Client: An arginine sits on a loop of this target, a bacterial Fe/B12 periplasmic-binding domain-containing protein, just ahead of a helix bearing several hydrophobic side chains. The starting design is an 87-residue minibinder.

Target sequence: MNYLKGPQRIVCLTEETTELLYKFGKQDRIVGISSFTVRPNLAKKEKPIISTFVNAKIDKILALKPDLVIGFSDVQSSIAKELIKNGLNVWISNQRSVNEIKSFIYQLGSLVNAKKKC

Starting binder: SGPTPAEERELNRLMAEAEEAARRGRRGALAELFRQGKALVRRMKGVPPSIERAFERVLRVFDEPSPRSLRAMLYQIFYTLFIAMLN

Modelled complex:
């Protein structure tokens, strides 16, 4: 991971992560997305699909050589376990309130060096 | 942008009740809470066409004849409410 700019090769196991990275203008960092991805329509045209809701193509993810995989909650814990066993950095978020959603948005934006303060 | 204070209170209530309903095994309650979440999101600032496709995706999870874990239903509700924050 390039500590000056944050992760450069991100696998998004969740739809909200993909949408956020596009909104931040950091879509070039996305190397894989979920089949559940809805927005933006462009994402499914230009990013490889590597998972469904509860299943992930672990070998496909490993081949993409991500420096971060982002998922959500205990529903994806088995996927996270396998990725960690293979030496990947994994972030599983757990937001359960409006304030926690806002916090996740700011954390992701900060991690990818988006929305710099003037 | 983002939800009004009243909308924020309702979003927080829906998430808390959905988590409790899932803990208690209340499948019907989860489906009703999703319906309430959808209605709330539709009342919030403009709804782009892509949000309706997200709703349809979640409804298919709820209507699938094969068993689905209550935890998966819960987190589809959370996803729905999350995307309301992105509008």
């Amino acid at each position: 991971m390039n500590y000056l700019k944050g992760p450069q090769r991100i696998v998004c196991l969740t739809e909200e992560t993909t949408e956020l990275l596009y909104k931040f203008g950091k879509q070039d960092r996305i190397v894989g997305i979920s089949s559940f991805t809805v927005r933006p329509n462009l994402a499914k045209k230009e990013k490889p699909i590597i998972s469904t809701f509860v299943n992930a193509k672990i070998d496909k993810i490993l081949a993409l050589k991500p420096d971060l995989v982002i998922g959500f909650s205990d529903v994806q814990s088995s996927i996270a376990k396998e990725l960690i066993k293979n030496g990947l950095n994994v972030w599983i978020s757990n937001q359960r309130s409006v304030n926690e959603i806002k916090s996740f948005i700011y954390q992701l934006g900060s991690l990818v060096n988006a929305k710099k303060k003037c | 942008s983002g939800p009004t204070p009243a909308e924020e209170r309702e979003l927080n209530r829906l998430m808390a009740e959905a988590e409790e309903a899932a803990r208690r095994g209340r499948r019907g309650a989860l489906a009703e809470l999703f319906r309430q979440g959808k209605a709330l999101v539709r009342r919030m600032k403009g709804v782009p066409p892509s949000i309706e496709r997200a709703f349809e995706r979640v409804l298919r999870v709820f209507d699938e004849p094969s068993p689905r874990s209550l935890r998966a239903m819960l987190y589809q509700i959370f996803y729905t409410l999350f995307i309301a924050m992105l509008n």

Consultant: The structures and the changes in binding all come from computation on predicted interfaces, not from measurement. Each trial makes one mutation in the best binder so far, called the reference.

Client: The binder's Phe82, in helix 4, lies against the target's Glu16, Leu20, Gln95, Ile101 and Phe104. Would F82R count as affinity maturation?

Consultant: No, it sharply erodes predicted affinity. No reliable bound arrangement emerges, probably because a charge suits this largely hydrophobic patch poorly.

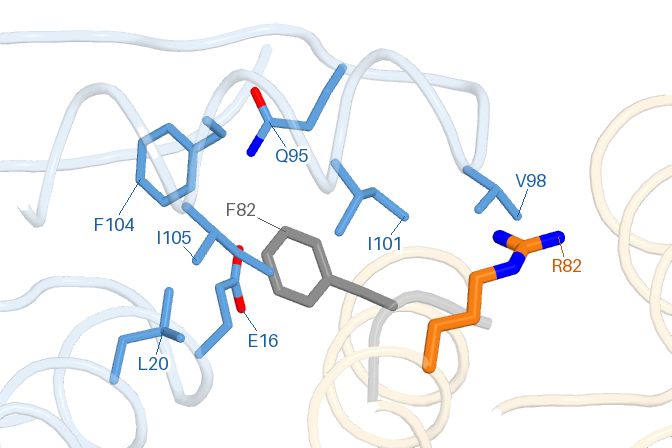
F82R, with the old side chain gray, the new one orange and target residues blue, including Leu20, Ile101 and Phe104. In every panel, a dashed line is a polar contact in that particular model; only those that persist from model to model count as bonds in the text.

Client: Leu11, in binder helix 1, touches the target's Val98. With L11I as the only difference, would binding stay the same?

Consultant: No, it is predicted to increase, and this becomes the reference. Ile11 still touches Val98, perhaps fitting better with its branch nearer the backbone. The binder's Tyr75 also gains contact with the target's Thr14 and Phe53.

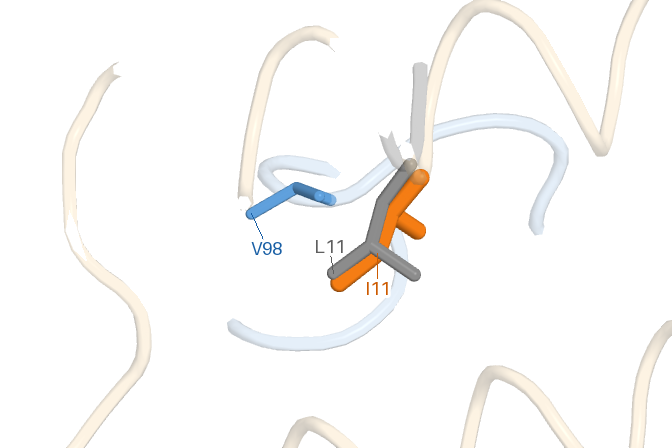
L11I beside the target's Val98.

Client: Thr80, in binder helix 4, has no steady partner. Is T80S better, worse or equivalent?

Consultant: Equivalent in the prediction, so Thr80 stays. Serine grazes the target's Glu16 and Arg39, and the binder shifts, with gains and losses elsewhere that may cancel.

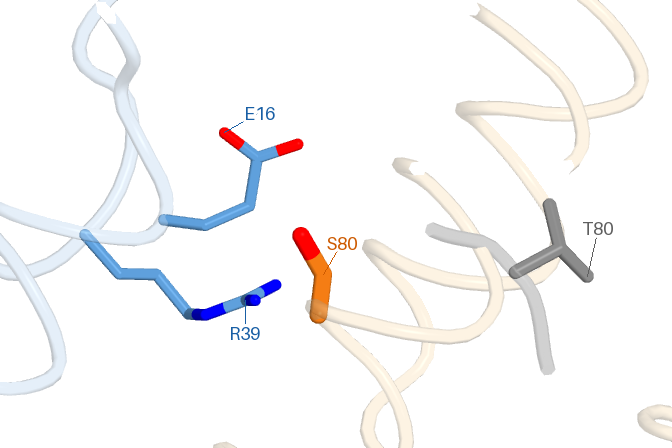
T80S near the target's Glu16 and Arg39, with the old binder laid onto the new pose.

Client: Asn12, in binder helix 1, rests on the target's Val98 and hydrogen-bonds to its backbone. Any penalty from N12H?

Consultant: Yes, a large predicted penalty. Histidine only brushes the target's Ser97 and Val98. Its bulkier ring probably cannot reproduce the amide's hydrogen-bond geometry.

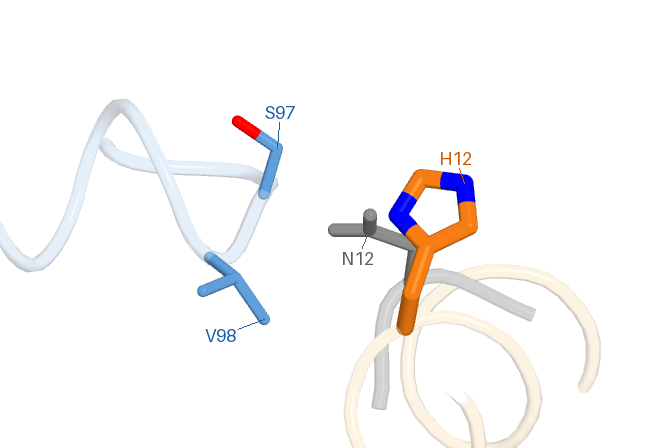
N12H beside the target's Ser97 and Val98.

Client: Met15, on the same helix, packs against the target's Arg96, Ser97 and Ile101. Does M15E leave binding intact?

Consultant: No, it severely impairs modelled binding. Glutamate keeps only the Arg96 contact, without a salt bridge, so it likely gives up hydrophobic packing for little return.

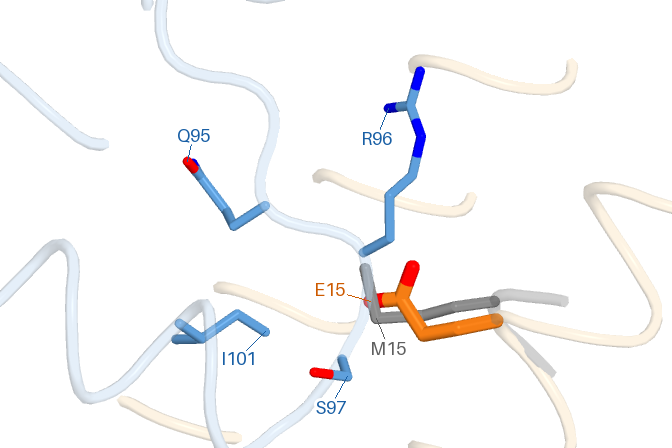
M15E with the target's Arg96, Ser97 and Ile101.

Client: The binder's Glu19, further along helix 1, leans on the target's Arg96 and forms a salt bridge with it. Would E19Y be an upgrade?

Consultant: No, a predicted downgrade. Tyrosine touches and hydrogen-bonds to Arg96, but that seems a poor substitute for paired charges. The binder's Arg71 also loses its salt bridge to the target's Asp74.

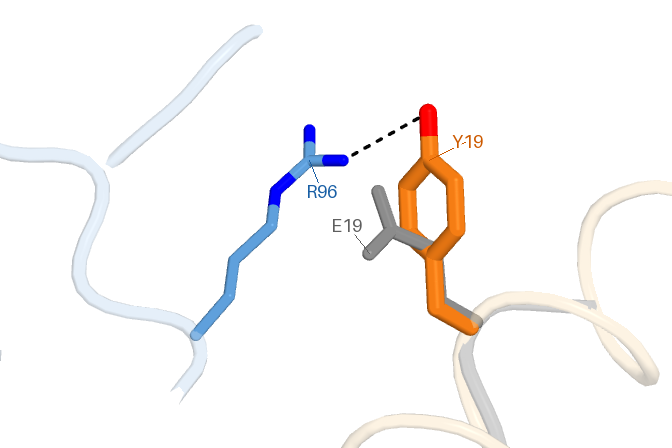
E19Y beside the target's Arg96.

Client: Glu8, in binder helix 1, touches the target's Val98 and forms a salt bridge with its Lys102. Would E8M mature affinity?

Consultant: No, computed affinity falls steeply, and the binder cannot be placed with confidence. Methionine cannot pair with the lysine, which suggests that the bridge helps position this helix.

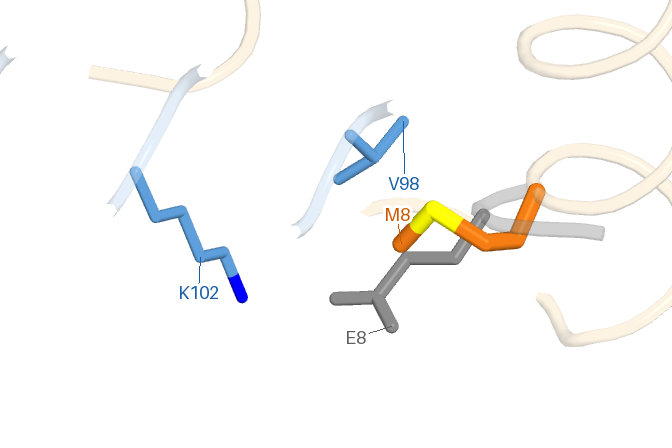
E8M with the target's Val98 and Lys102.

Client: Arg68, in binder helix 4, skims the target's Val54 and Asn55. Would binding stay the same with R68H alone?

Consultant: Yes, it is predicted to stay about the same, and the reference stands. Histidine finds no lasting contact, but there was apparently little to lose in this pose.

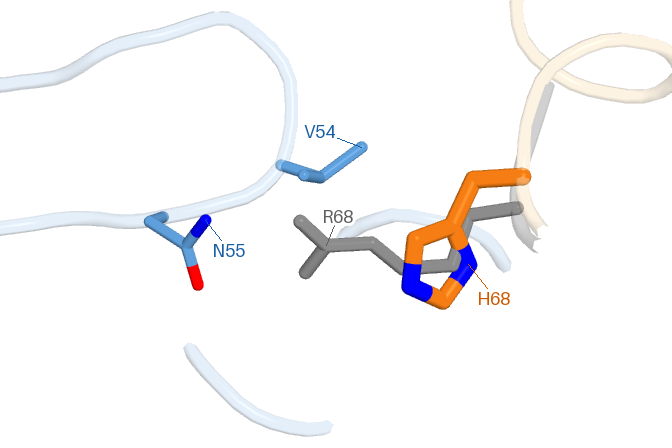
R68H near the target's Val54 and Asn55.

Client: The binder's Ile11 sits against the target's Val98. How does I11F rate: better, worse or equivalent?

Consultant: A far worse binder, by prediction. Phenylalanine hardly meets Val98, and the binder's Phe78 comes off the target's Arg96. The ring may be too bulky where leucine and isoleucine fit.

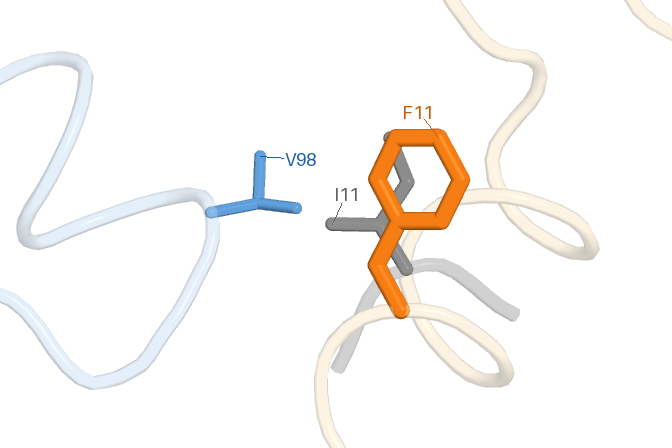
I11F beside the target's Val98.

Client: Tyr75, in binder helix 4, contacts the target's Thr14, Phe53 and Phe72 and hydrogen-bonds to its Glu15. Any penalty from Y75R?

Consultant: None predicted, and no bonus either, so Tyr75 stays. Arginine keeps Thr14 and Phe72, drops Phe53 and forms salt bridges with the target's Glu15 and Glu16. Charge pairing plausibly offsets the lost aromatic packing.

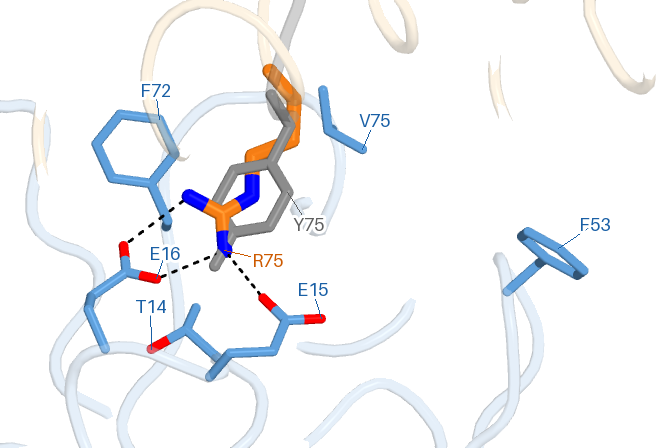
Y75R among the target's Thr14, Glu15, Glu16, Phe53 and Phe72.

Client: Ser69, also in binder helix 4, makes no consistent target contact. Does S69L leave binding intact?

Consultant: Yes, and it improves predicted binding, so it joins L11I in the reference. Leucine reaches the target's Phe53 and Val54, and the binder settles differently: its Phe62 meets the target's Phe36 and its Arg68 pairs with the target's Asp74, while its Tyr75 and Phe78 lose some packing. Covering more hydrophobic surface probably helps, as may the shift itself.

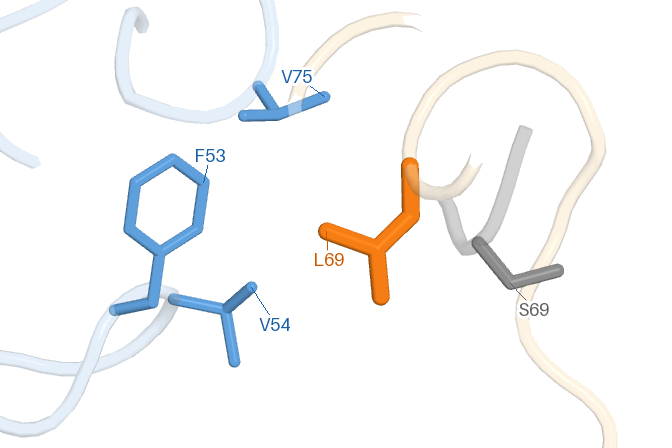
S69L with the target's Phe53, Val54 and Val75, the old binder laid onto the new pose.

Client: Nearby, the binder's Ala72 now touches the target's Val75. Suppose someone swapped in A72L: an upgrade?

Consultant: No, a computed downgrade. Leucine adds the target's Phe72 and Ser73, but the binder's Arg57 and Phe62 leave the target's Phe36, and Arg57 loses its salt bridge to the target's Glu15. The extra bulk may lever that edge away.

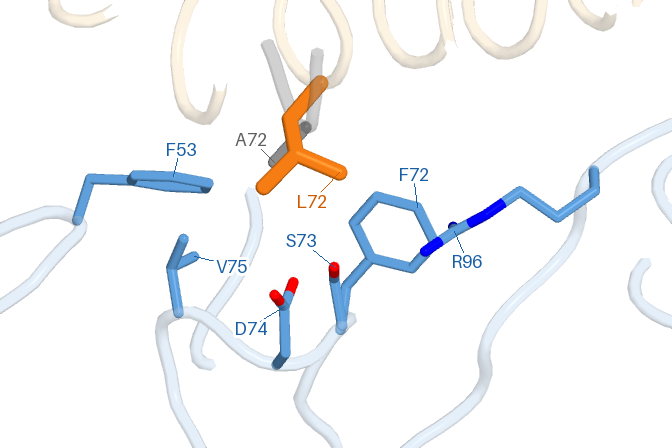
A72L with the target's Phe72, Ser73 and Val75.

Client: The binder's Met15 still lies on the target's Arg96, Ser97 and Ile101. Would M15E mature affinity in this reference?

Consultant: No, predicted affinity again drops heavily. Glutamate touches the target's Ser97 and Val98 and hydrogen-bonds to the Val98 backbone, while the binder's Asn12 loses that bond. It appears to displace a neighbour without replacing methionine's packing.

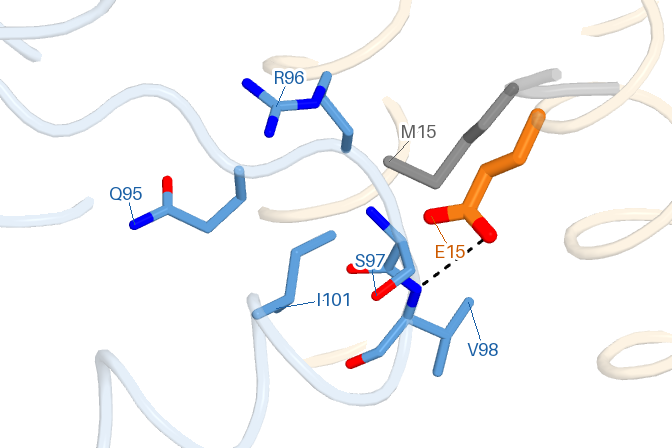
M15E with the target's Arg96, Ser97, Val98 and Ile101.

Client: The binder's Phe82 now rests on the target's Val98, Ile101 and Lys102. If F82L were the only difference, would binding hold level?

Consultant: Yes, modelled binding is about the same, so Phe82 remains. Leucine retains Val98 and Ile101. Taken with F82R, this suggests that hydrophobic character matters more than the ring.

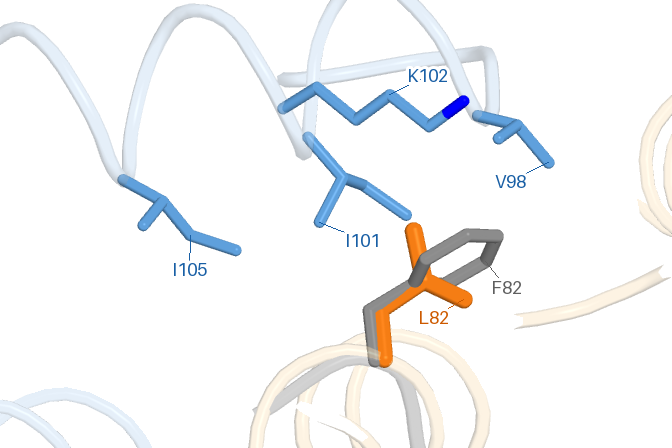
F82L with the target's Val98, Ile101 and Lys102.

Client: Arg71, in binder helix 4, forms a salt bridge with the target's Asp74, close to the like charge of its Arg96. Is R71G better, worse or equivalent?

Consultant: Far worse in the prediction. Glycine has no stable contact, and the binder's Arg57 and Phe62 lose packing against the target's Phe36. The missing salt bridge and a more flexible helix could both contribute.

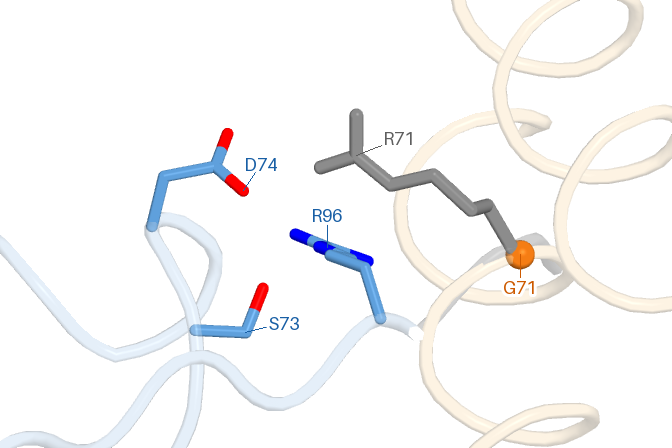
R71G with the target's Ser73, Asp74 and Arg96.

Client: Back at the binder's Met15, against the target's Arg96, Ser97 and Ile101, is there any penalty from M15L?

Consultant: Yes, a predicted penalty, though smaller than glutamate's. Leucine holds only Ser97. Being hydrophobic seems insufficient without methionine's long, flexible reach.

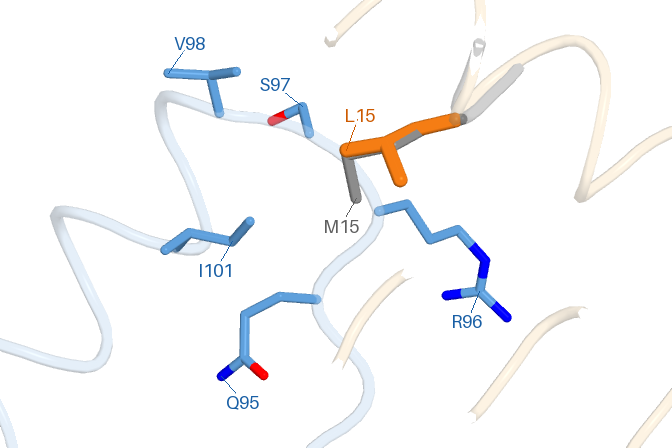
M15L with the target's Arg96, Ser97 and Ile101.

Client: The binder's Thr80 now contacts the target's Glu15 and Glu16. Does T80S leave binding intact here?

Consultant: Yes, predicted binding is essentially untouched, and the reference stands. Serine lightly brushes those glutamates and the target's Glu19 and Arg39, so threonine's methyl group apparently adds little.

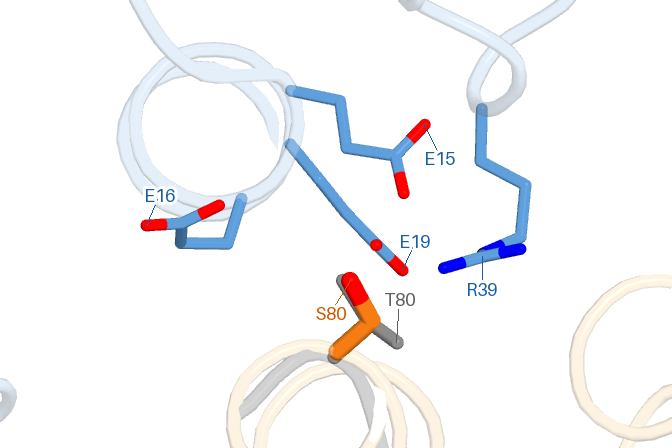
T80S with the target's Glu15, Glu16, Glu19 and Arg39.

Client: Met73, in binder helix 4, lies against the target's Phe36 and Phe53. Would swapping in M73I be an upgrade?

Consultant: No, a modelled downgrade. Isoleucine holds neither ring, and the binder's Arg57 and Phe62 also lose packing with Phe36. The shorter, branched side chain probably cannot span the gap.

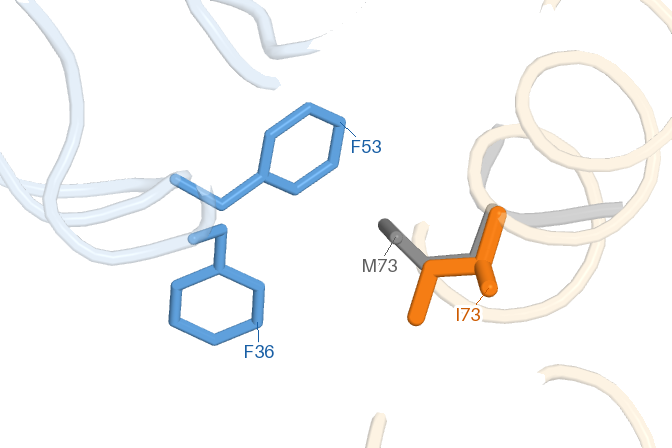
M73I with the target's Phe36 and Phe53.

Client: Tyr79, in binder helix 4, touches the target's Glu16, Phe72, Gln95 and Ile101, hydrogen-bonding to Gln95. Would Y79T be affinity-maturing?

Consultant: Yes, it raises predicted affinity and enters the reference. Threonine keeps Glu16, Ile101 and the Gln95 hydrogen bond, and trades Phe72 for the target's Phe104. The binder's Ala84 gains a backbone hydrogen bond to the target's Lys23. A smaller side chain may let the helix seat more comfortably.

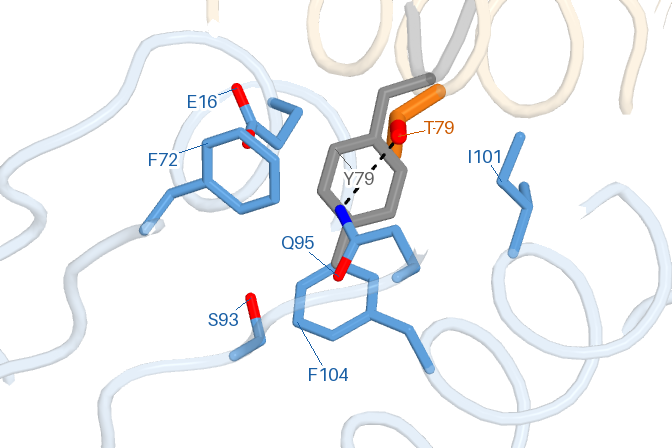
Y79T with the target's Glu16, Phe72, Gln95, Ile101 and Phe104.

Client: Which design is best overall?

Consultant: The one carrying L11I, S69L and Y79T. It is predicted to bind far better than the start, with a confidently modelled interface.

Its sequence: SGPTPAEEREINRLMAEAEEAARRGRRGALAELFRQGKALVRRMKGVPPSIERAFERVLRVFDEPSPRLLRAMLYQIFTTLFIAMLN

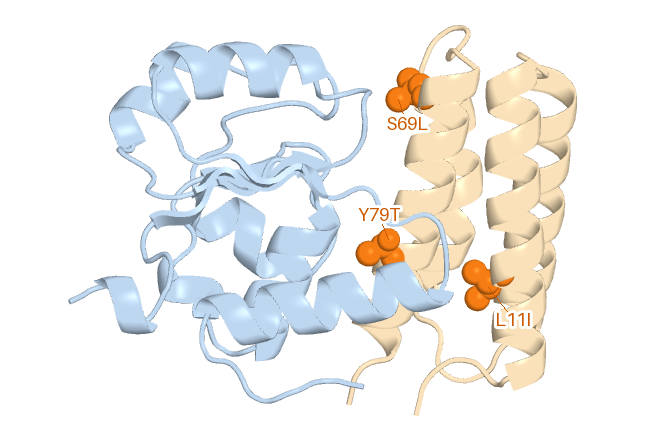
The final complex, with the target pale blue, the binder pale orange and the side chains changed by L11I, S69L and Y79T as orange spheres.

Client: What does this target want from a binder?

Consultant: On binder helix 1, the predictions favor glutamates at 8 and 19 to pair with the target's Lys102 and Arg96. Between them, they favor isoleucine at 11 against the target's Val98, asparagine at 12 to bond with that valine's backbone, and methionine at 15 to reach the target's Arg96 and Ile101.

On helix 4, they favor arginine at 71 for the target's Asp74, and leucine at 69 and methionine at 73 for the patch formed by its Phe53 and Phe36. Alanine suits 72, threonine suits 79, and 82 accepts phenylalanine or leucine. Positions 68, 75 and 80 tolerate the mutations tried, although 68 and 75 are sampled only before the shift that comes with S69L.

The predictions argue against removing the salt bridges at 8, 19 and 71, putting charge at 15 or 82, shortening the methionines at 15 and 73, or adding bulk at 11, 12 or 72. As A72L suggests, extra local contact may not pay when another part of the interface lets go.